Recognition of a NifU-family protein surface by a two-helix minibinder

The target is a SUF system NifU family Fe-S cluster assembly protein from Pseudomonadota; the sequence shown may be one domain of it. Proteins of this family help to assemble iron-sulfur clusters. The binder is a minibinder of 70 residues. Every structure and every outcome described here is computed, not measured, and no experiment has yet tested any of them.

Target sequence: MTSTRERLGTTEKTCKLCRPTAYWVWESGLDQDHLKELISDHASHPRNKYQLEQATCTCHGKNPLCGDEITIQIRLSSCSSSIEKIAFLGRGCPISQASASIVTEVCSGLSSSDASALASHLRNVITTGDQSEMADHLESAWSQIEGLAAIQVNPSRVKCVMLAWHTLAHALRAPGKSNTVF

Starting binder sequence: NEVRRVTAEEFDLMMYDFAVDAEEFADDYERNGPDNGEAGAAMIEAFEAKIARKFRLHMKRLFFRLEQLQ

Structure prediction before any mutation:
């Protein structure tokens, strides 16, 4: 019933070859006021913002346009690539801080590959409006973050949303190294 | 005929998106690719299809913006 109607979203079928309205004015089913409150909460009350002891992976991310900086630290389980603990430090605009806070909440307990898949899917959705589905086992994690993809921001602010996610993905690719990414 | 109006920020976002895609593919290919043959070719074909699709989406976003500035 409602899921079918939501899956069809807009009913604008004036042109099969042309879907520019969907990609330019991307709207989710989420209220922008609720999304704004989520951002404000995580920016004002960041979760997991501290220096992580005995981190397995560390990466420093920097947005050269605005100077936002995020350090992501991850402790992986010794016997698997599961994220036991993840924390962040840094400073920046409310969007980048809120995104980092959300990253640390959602990715705790995930495998490295699943966390990387979430980051990639978020980027695909926010940059292009991609409607591809997440793998079933990631649906719960995706539902917690899909609101970030619905943020109506100019192109330069997309990097603010993605900074922590990009930094996370790099930390997971180079365990035991400290690097800086953009 | 309109080959302007792409802002530096729009172009940078598109290039950022593809650069991240390329990094992810290179890492995945290094880990899981090519003893060779069928698996490696399939990975390359999937990546090419992904990039082609995303390029079309990006161009539609840029084109829509240009039309709105008229």
């Amino acid at each position: 019933m409602t899921s079918t109607r939501e899956r069809l979203g807009t009913t604008e079928k004036t042109c099969k070859l042309c879907r520019p309205t969907a990609y330019w004015v991307w709207e989710s089913g989420l209220d922008q006021d609720h999304l704004k409150e989520l951002i404000s909460d995580h920016a004002s009350h960041p979760r997991n913002k501290y220096q992580l002891e005995q981190a397995t992976c560390t990466c420093h991310g920097k947005n050269p346009l605005c100077g936002d900086e995020i350090t992501i630290q991850i402790r992986l389980s010794s016997c698997s690539s599961s994220i036991e603990k993840i924390a962040f430090l840094g400073r920046g605009c409310p969007i980048s801080q809120a995104s980092a806070s959300i990253v640390t909440e959602v990715c705790s307990g995930l495998s490295s590959s699943d966390a990387s898949a979430l980051a990639s899917h978020l980027r695909n959705v926010i940059t292009t409006g991609d409607q591809s589905e997440m793998a079933d086992h990631l649906e719960s994690a995706w539902s917690q973050i899909e609101g970030l993809a619905a943020i109506q921001v100019n192109p330069s602010r997309v990097k603010c949303v993605m900074l922590a996610w990009h930094t996370l993905a790099h930390a997971l690719r180079a365990p035991g190294k400290s690097n800086t990414v953009f | 005929n309109e080959v302007r109006r792409v802002t530096a920020e729009e172009f940078d976002l598109m290039m950022y998106d593809f650069a991240v895609d390329a990094e992810e593919f290179a890492d995945d290919y290094e880990r899981n690719g090519p003893d060779n043959g069928e698996a490696g070719a399939a990975m390359i074909e999937a990546f090419e299809a992904k990039i082609a699709r995303k390029f079309r989406l990006h161009m539609k976003r840029l084109f829509f913006r240009l039309e709105q500035l008229q």

The binder covers a surface built mainly from two stretches of target helix. One carries S120, R123, N124, I126, T127 and T128. The other carries P155, V158, K159, H166 and H170. The surface is therefore mixed: basic at R123 and K159, greasy at P155 and V158, and polar along the threonines. Target residues P20, Y23 and W24 add an aromatic edge, and D130 supplies an acidic spot in a loop.

The binder answers with two helices. Its first helix is rich in acids: D12 pairs with target K159, while D17, D21 and E24 all pair with target R123. Between them, L13, Y16 and V20 make packing contacts. The second helix brings R53 to target D130, K54 to N124, and L57 and H58 to T128, with K60, R61 and F64 near the aromatic edge.

Each step below makes one substitution in the parent sequence, meaning the best design so far, and is judged against it.

1. Honestly, the E23→H mutant looks like a step backward in the predictions. E23 sits on the binder's first helix, where it hydrogen-bonds to target H170. With histidine in its place, the model no longer settles on a reliable placement, so no new contact can be described with confidence. A likely reason is the loss of the acid's negative charge beside a histidine-bearing, partly basic patch. The parent sequence keeps E23.

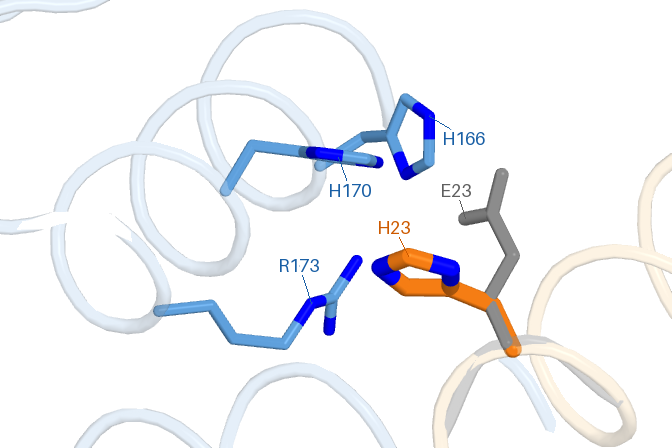
Close-up of E23→H, with the old side chain in gray, the new one in orange and target residues H166, H170 and R173 in blue, the variant being laid onto the earlier pose. Each close-up shows one of several predicted models, with close polar atoms joined by dashes; only those that persist from model to model count as bonds in the text.

2. Once K54→Y is made, the binder is predicted to grip the target far more loosely than the parent sequence does. K54, on the second helix, hydrogen-bonds to target N124 and lies along T128, although its positive charge is also close to that of R123. Tyrosine leaves the model without a dependable pose. Removing a like charge from R123 evidently does not compensate; the bulky ring may simply suit this polar spot less well than a slender lysine. K54 stays.

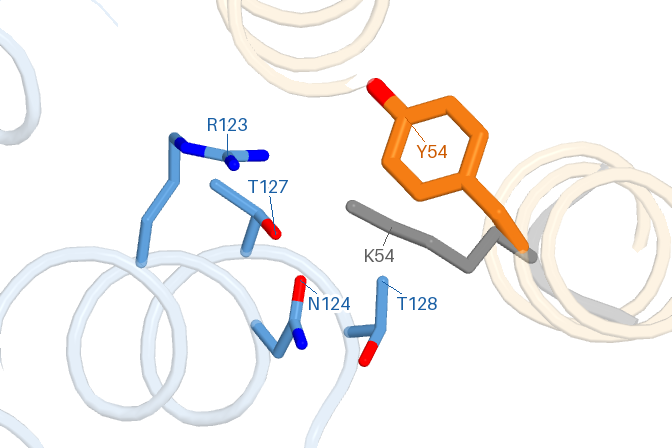
Close-up of K54→Y, laid onto the earlier pose, with target residues R123, N124, T127 and T128.

3. The modeled complex suggests that L13→I, versus the parent sequence, tightens binding to the target. L13 lies on the first helix against target P155 and V158. Isoleucine keeps both contacts and also reaches T127, V153 and N154. The pose shifts as well: D12 now touches P155, and Y16 meets V158 and M162. The two side chains are equally greasy, so the gain probably reflects a better fit of shape. I13 is carried forward into the parent sequence.

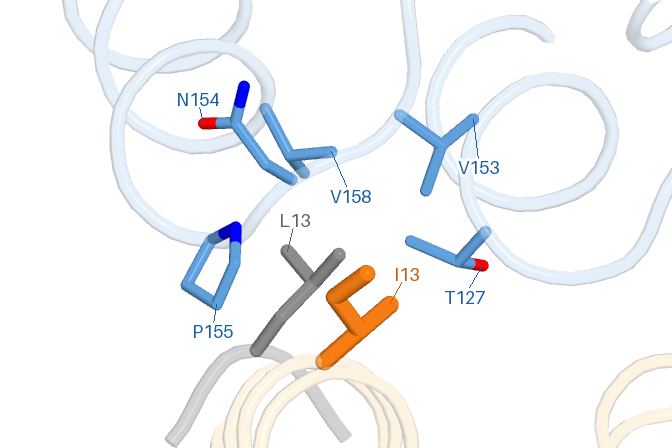
Close-up of L13→I, with target residues T127, V153, N154, P155 and V158.

4. Given E10→F, the variant is expected to equal the parent sequence in binding the target, more or less. Neither E10 nor the phenylalanine that replaces it holds a steady contact with the target. Changes appear elsewhere: Y16 gains R123 and F182, and E23 pairs with R173 but gives up H170, while I13 loses V158. These gains and losses may roughly cancel. The substitution is not adopted, and E10 remains.

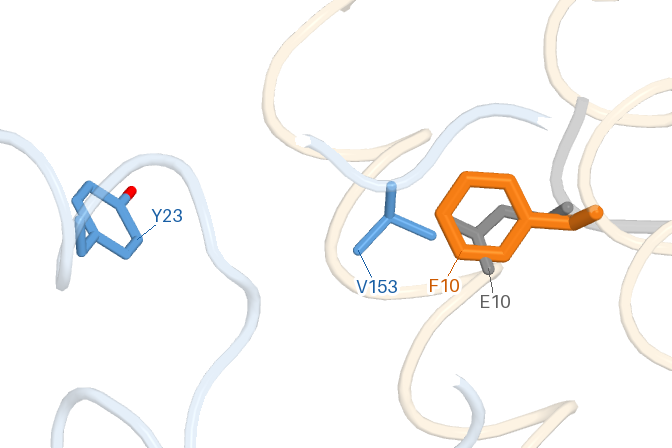
Close-up of E10→F, with target residues Y23 and V153.

5. Variant V20→R is annotated as strongly affinity-lowering, by prediction. V20 is a small greasy residue on the first helix, resting against target R123 and H166. Arginine is much larger and positively charged, and the model finds no trustworthy pose for it. Placing a positive charge next to R123 probably brings repulsion where the valine brought none. V20 is retained.

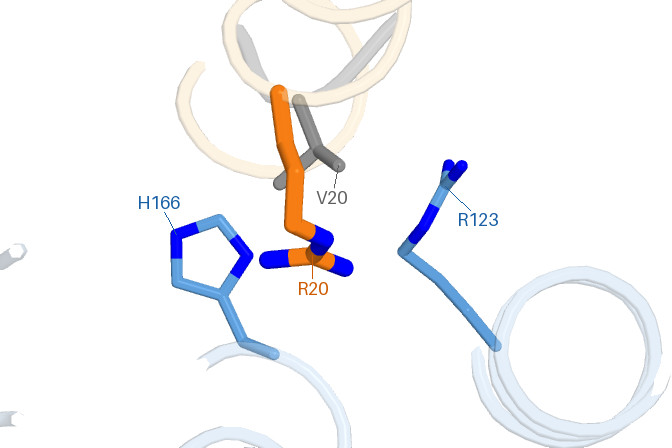
Close-up of V20→R, laid onto the earlier pose, with target residues R123 and H166.

6. The predicted effect of D21→W on binding, judged against the parent sequence, is a large reduction. D21, on the first helix, forms a salt bridge with target R123. Tryptophan cannot form one, and the pose loses its reliability. The missing negative charge is the plainest explanation, though the much greater bulk of tryptophan could contribute too. D21 stays in place.

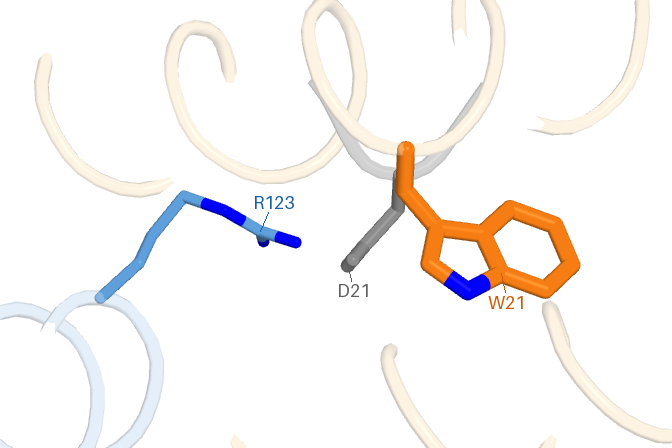
Close-up of D21→W, with target residue R123.

7. Honestly, the A26→M mutant looks like an improvement in the modeled comparison. The position is on the first helix, yet neither alanine nor methionine makes a steady contact with the target. The pose does move: E23 gains a salt bridge with target R173, while D12 loses P155, I13 loses V153 and Y16 loses V158. The new salt bridge may help, but the contacts do not really account for the result. M26 joins I13 in the parent sequence.

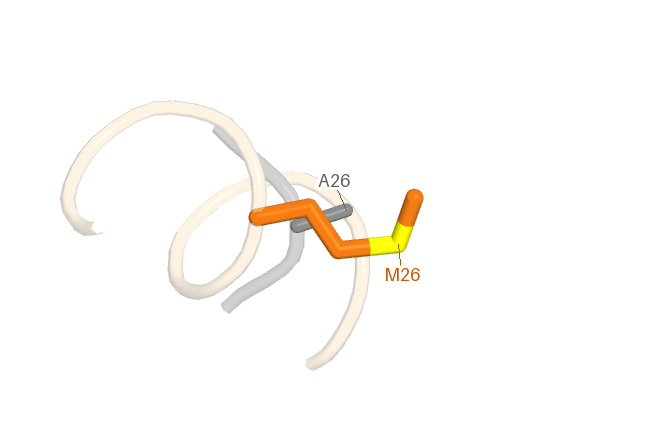
Close-up of A26→M, where no target residue is close enough to be drawn.

8. Once L57→R is made, the binder is predicted to grip the target more loosely than the parent sequence does. L57, on the second helix, packs against target T128 and D130, and arginine touches the same two residues. D12 even regains P155, and E23 regains its hydrogen bond to H170. The listed contacts therefore do not explain the loss; exchanging a greasy side chain for a charged one may carry a cost they do not show. L57 is kept.

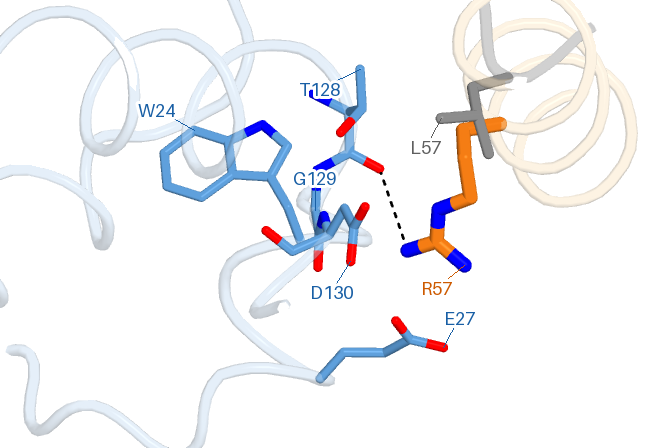
Close-up of L57→R, with target residues W24, E27, T128, G129 and D130.

9. The modeled complex suggests that D17→K, versus the parent sequence, greatly loosens binding to the target. D17 is a busy residue on the first helix: it forms a salt bridge with target R123, hydrogen-bonds to T127, and also offers R123 a hydrogen bond from its own backbone. Lysine reverses the charge, and no confident placement survives. Attraction to R123 has most likely turned into repulsion. D17 remains.

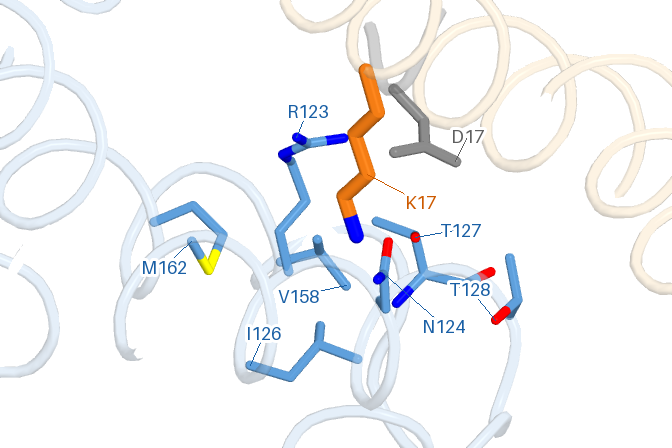
Close-up of D17→K, laid onto the earlier pose, with target residues R123, N124, I126, T127, T128, V158 and M162.

10. Given E24→S, the variant is expected to fall well short of the parent sequence in binding the target. In the parent, E24 on the first helix forms salt bridges with both R123 and R173 of the target. Serine is short and uncharged, and keeps only a faint touch on R173. The pose shifts, and the salt bridges from D12 to K159 and from E23 to R173 disappear as well. Losing an acid between two arginines is the likeliest cause. E24 stays.

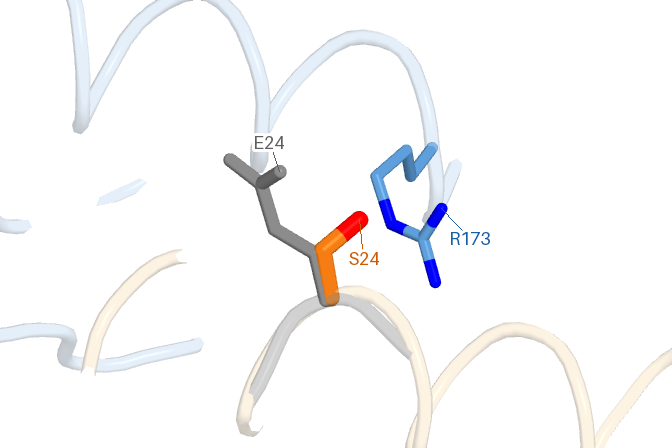
Close-up of E24→S, the old binder being laid onto the new pose, with target residue R173.

11. Variant Y16→P is annotated as strongly affinity-lowering, again by prediction. Y16 lies in the first helix, where its ring packs on target R123, K159 and M162. Proline has no aromatic ring and is poorly tolerated inside helices, so both the contact and the helix carrying it are probably compromised. The model offers no reliable pose. The parent sequence keeps Y16.

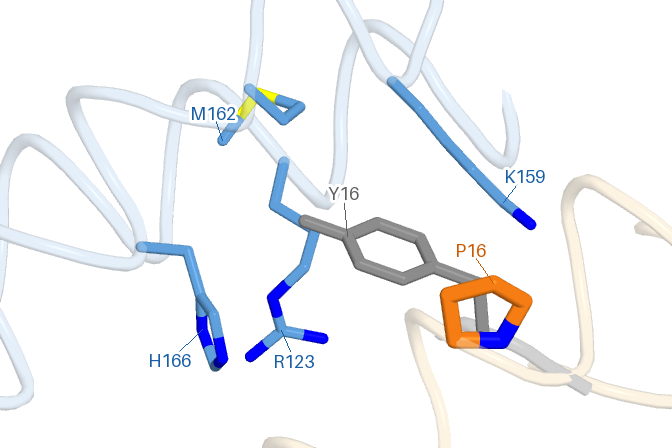
Close-up of Y16→P, laid onto the earlier pose, with target residues R123, K159, M162 and H166.

12. The predicted effect of Y16→W on binding, judged against the parent sequence, is an improvement. Tryptophan rests on the same target residues as tyrosine did: R123, K159 and M162. Elsewhere on the first helix, E23 hydrogen-bonds to H170 and E24 to S120. A larger aromatic surface over the same mixed patch is a reasonable explanation. W16 is carried forward, alongside I13 and M26.

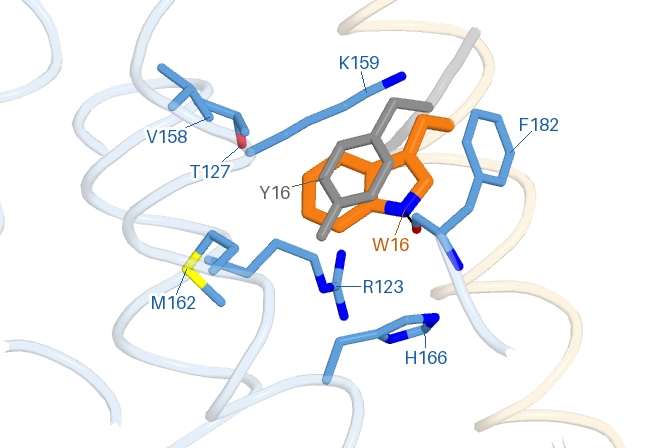
Close-up of Y16→W, with target residues R123, T127, V158, K159, M162, H166 and F182.

13. Honestly, the E67→L mutant looks like a step backward, as far as the model can tell. E67 is near the end of the second helix and has no steady contact with the target; nor does the leucine. The differences lie on the other helix, where V20 loses H166, E23 loses its hydrogen bond to H170 and E24 loses its hydrogen bond to S120. Why a change at position 67 should have this effect is not clear from the contacts. E67 stays.

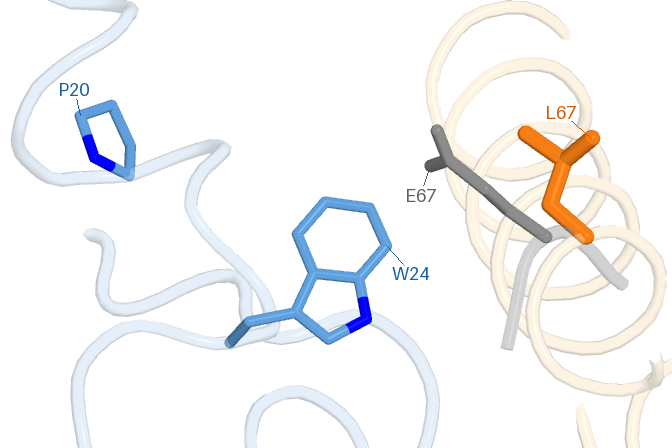
Close-up of E67→L, with target residues P20 and W24.

14. Once W16→E is made, the binder is predicted to grip the target far more loosely than the parent sequence does. The tryptophan packs on target R123, K159 and M162. Glutamate could in principle attract the two basic residues, yet the model finds no dependable pose. This suggests that negative charge alone cannot replace the broad aromatic surface at this position. W16 is retained.

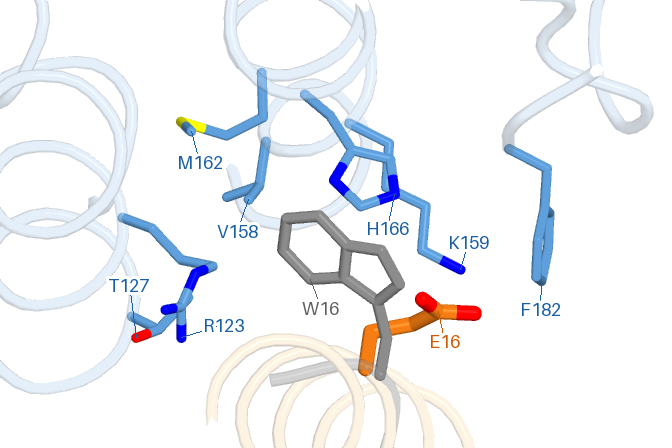
Close-up of W16→E, laid onto the earlier pose, with target residues R123, T127, V158, K159, M162, H166 and F182.

15. The modeled complex suggests that K50→R, versus the parent sequence, loosens binding to the target. K50, on the second helix, has no steady contact. Arginine gains a salt bridge with target E133, but it also brings its positive charge close to R123. On the first helix, V20 loses H166 and E23 loses its hydrogen bond to H170. Crowding R123 with like charge may outweigh the new salt bridge. K50 stays.

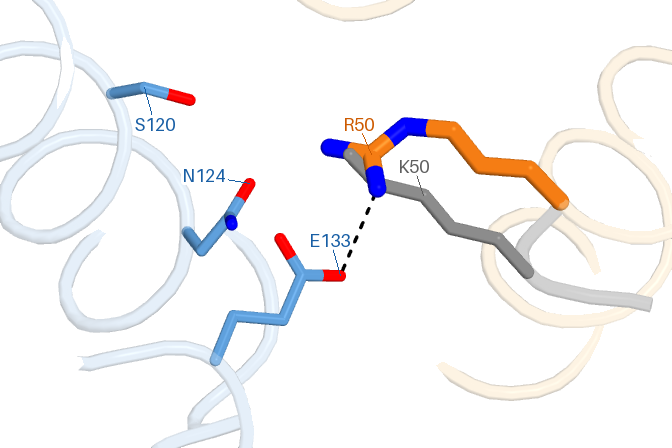
Close-up of K50→R, with target residues S120, N124 and E133.

16. Given E23→Y, the variant is expected to fall short of the parent sequence in binding the target. E23 now hydrogen-bonds to target H170 and forms a salt bridge with R173. Tyrosine packs on H170 but carries no charge to pair with R173. As the pose shifts, E10 and I13 gain contacts with P155 and V158 respectively, while E24 loses S120. The lost acid is the probable cause, as it may be for histidine at this position. E23 is kept.

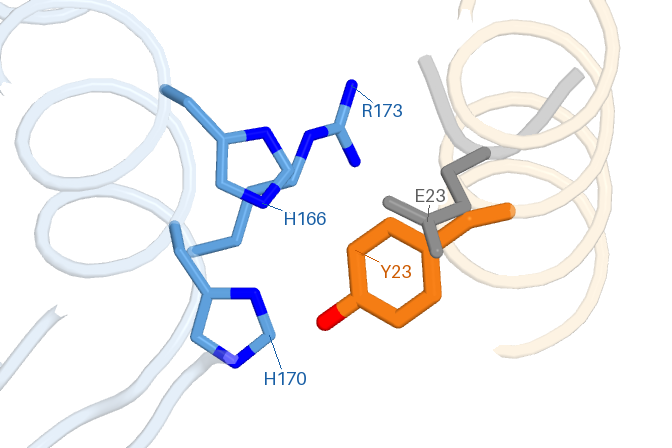
Close-up of E23→Y, with target residues H166, H170 and R173.

The best design overall combines L13→I, A26→M and Y16→W, and it is predicted to bind far better than the starting sequence.

Final binder sequence: NEVRRVTAEEFDIMMWDFAVDAEEFMDDYERNGPDNGEAGAAMIEAFEAKIARKFRLHMKRLFFRLEQLQ

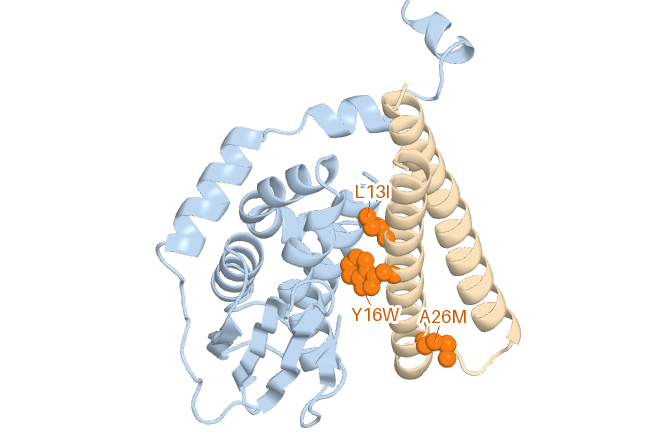
The whole final complex, with the target in pale blue, the binder in pale orange and the side chains that differ from the start shown as orange spheres.

What this target wants from a binder, so far as the predictions show, is first of all an acidic helix facing its basic residues. D17, D21 and E24 converge on target R123, D12 pairs with K159, and E23 serves H170 and R173. Substitutions that removed the acid at positions 17, 21, 23 or 24 were all predicted to weaken binding, so the models favor keeping aspartate or glutamate there.

Among these acids, the predictions favor a few well-fitted greasy side chains. Position 16 wants a broad aromatic, with tryptophan preferred to tyrosine, and both glutamate and proline disfavored. Position 13 prefers isoleucine to leucine against P155 and T127. Position 20 suits a small, uncharged valine near R123 and H166; arginine fares badly there.

On the second helix, the predictions favor lysine at 54, beside N124 and T128, and leucine at 57, against T128. R53 and R61 also contribute, pairing with D130 and hydrogen-bonding to the backbone of I126 and Q152, but neither was varied, so their importance is only inferred.

The main thing to avoid is new positive charge near R123, which accompanied the weaker predictions at positions 17, 20 and 50. K54 shows that this is no absolute rule, since its lysine sits near R123 and still outperforms tyrosine. Finally, positions without direct contact are not automatically free: methionine at 26 is predicted to help and leucine at 67 to hurt, for reasons the contacts leave open, whereas phenylalanine at 10 changes little.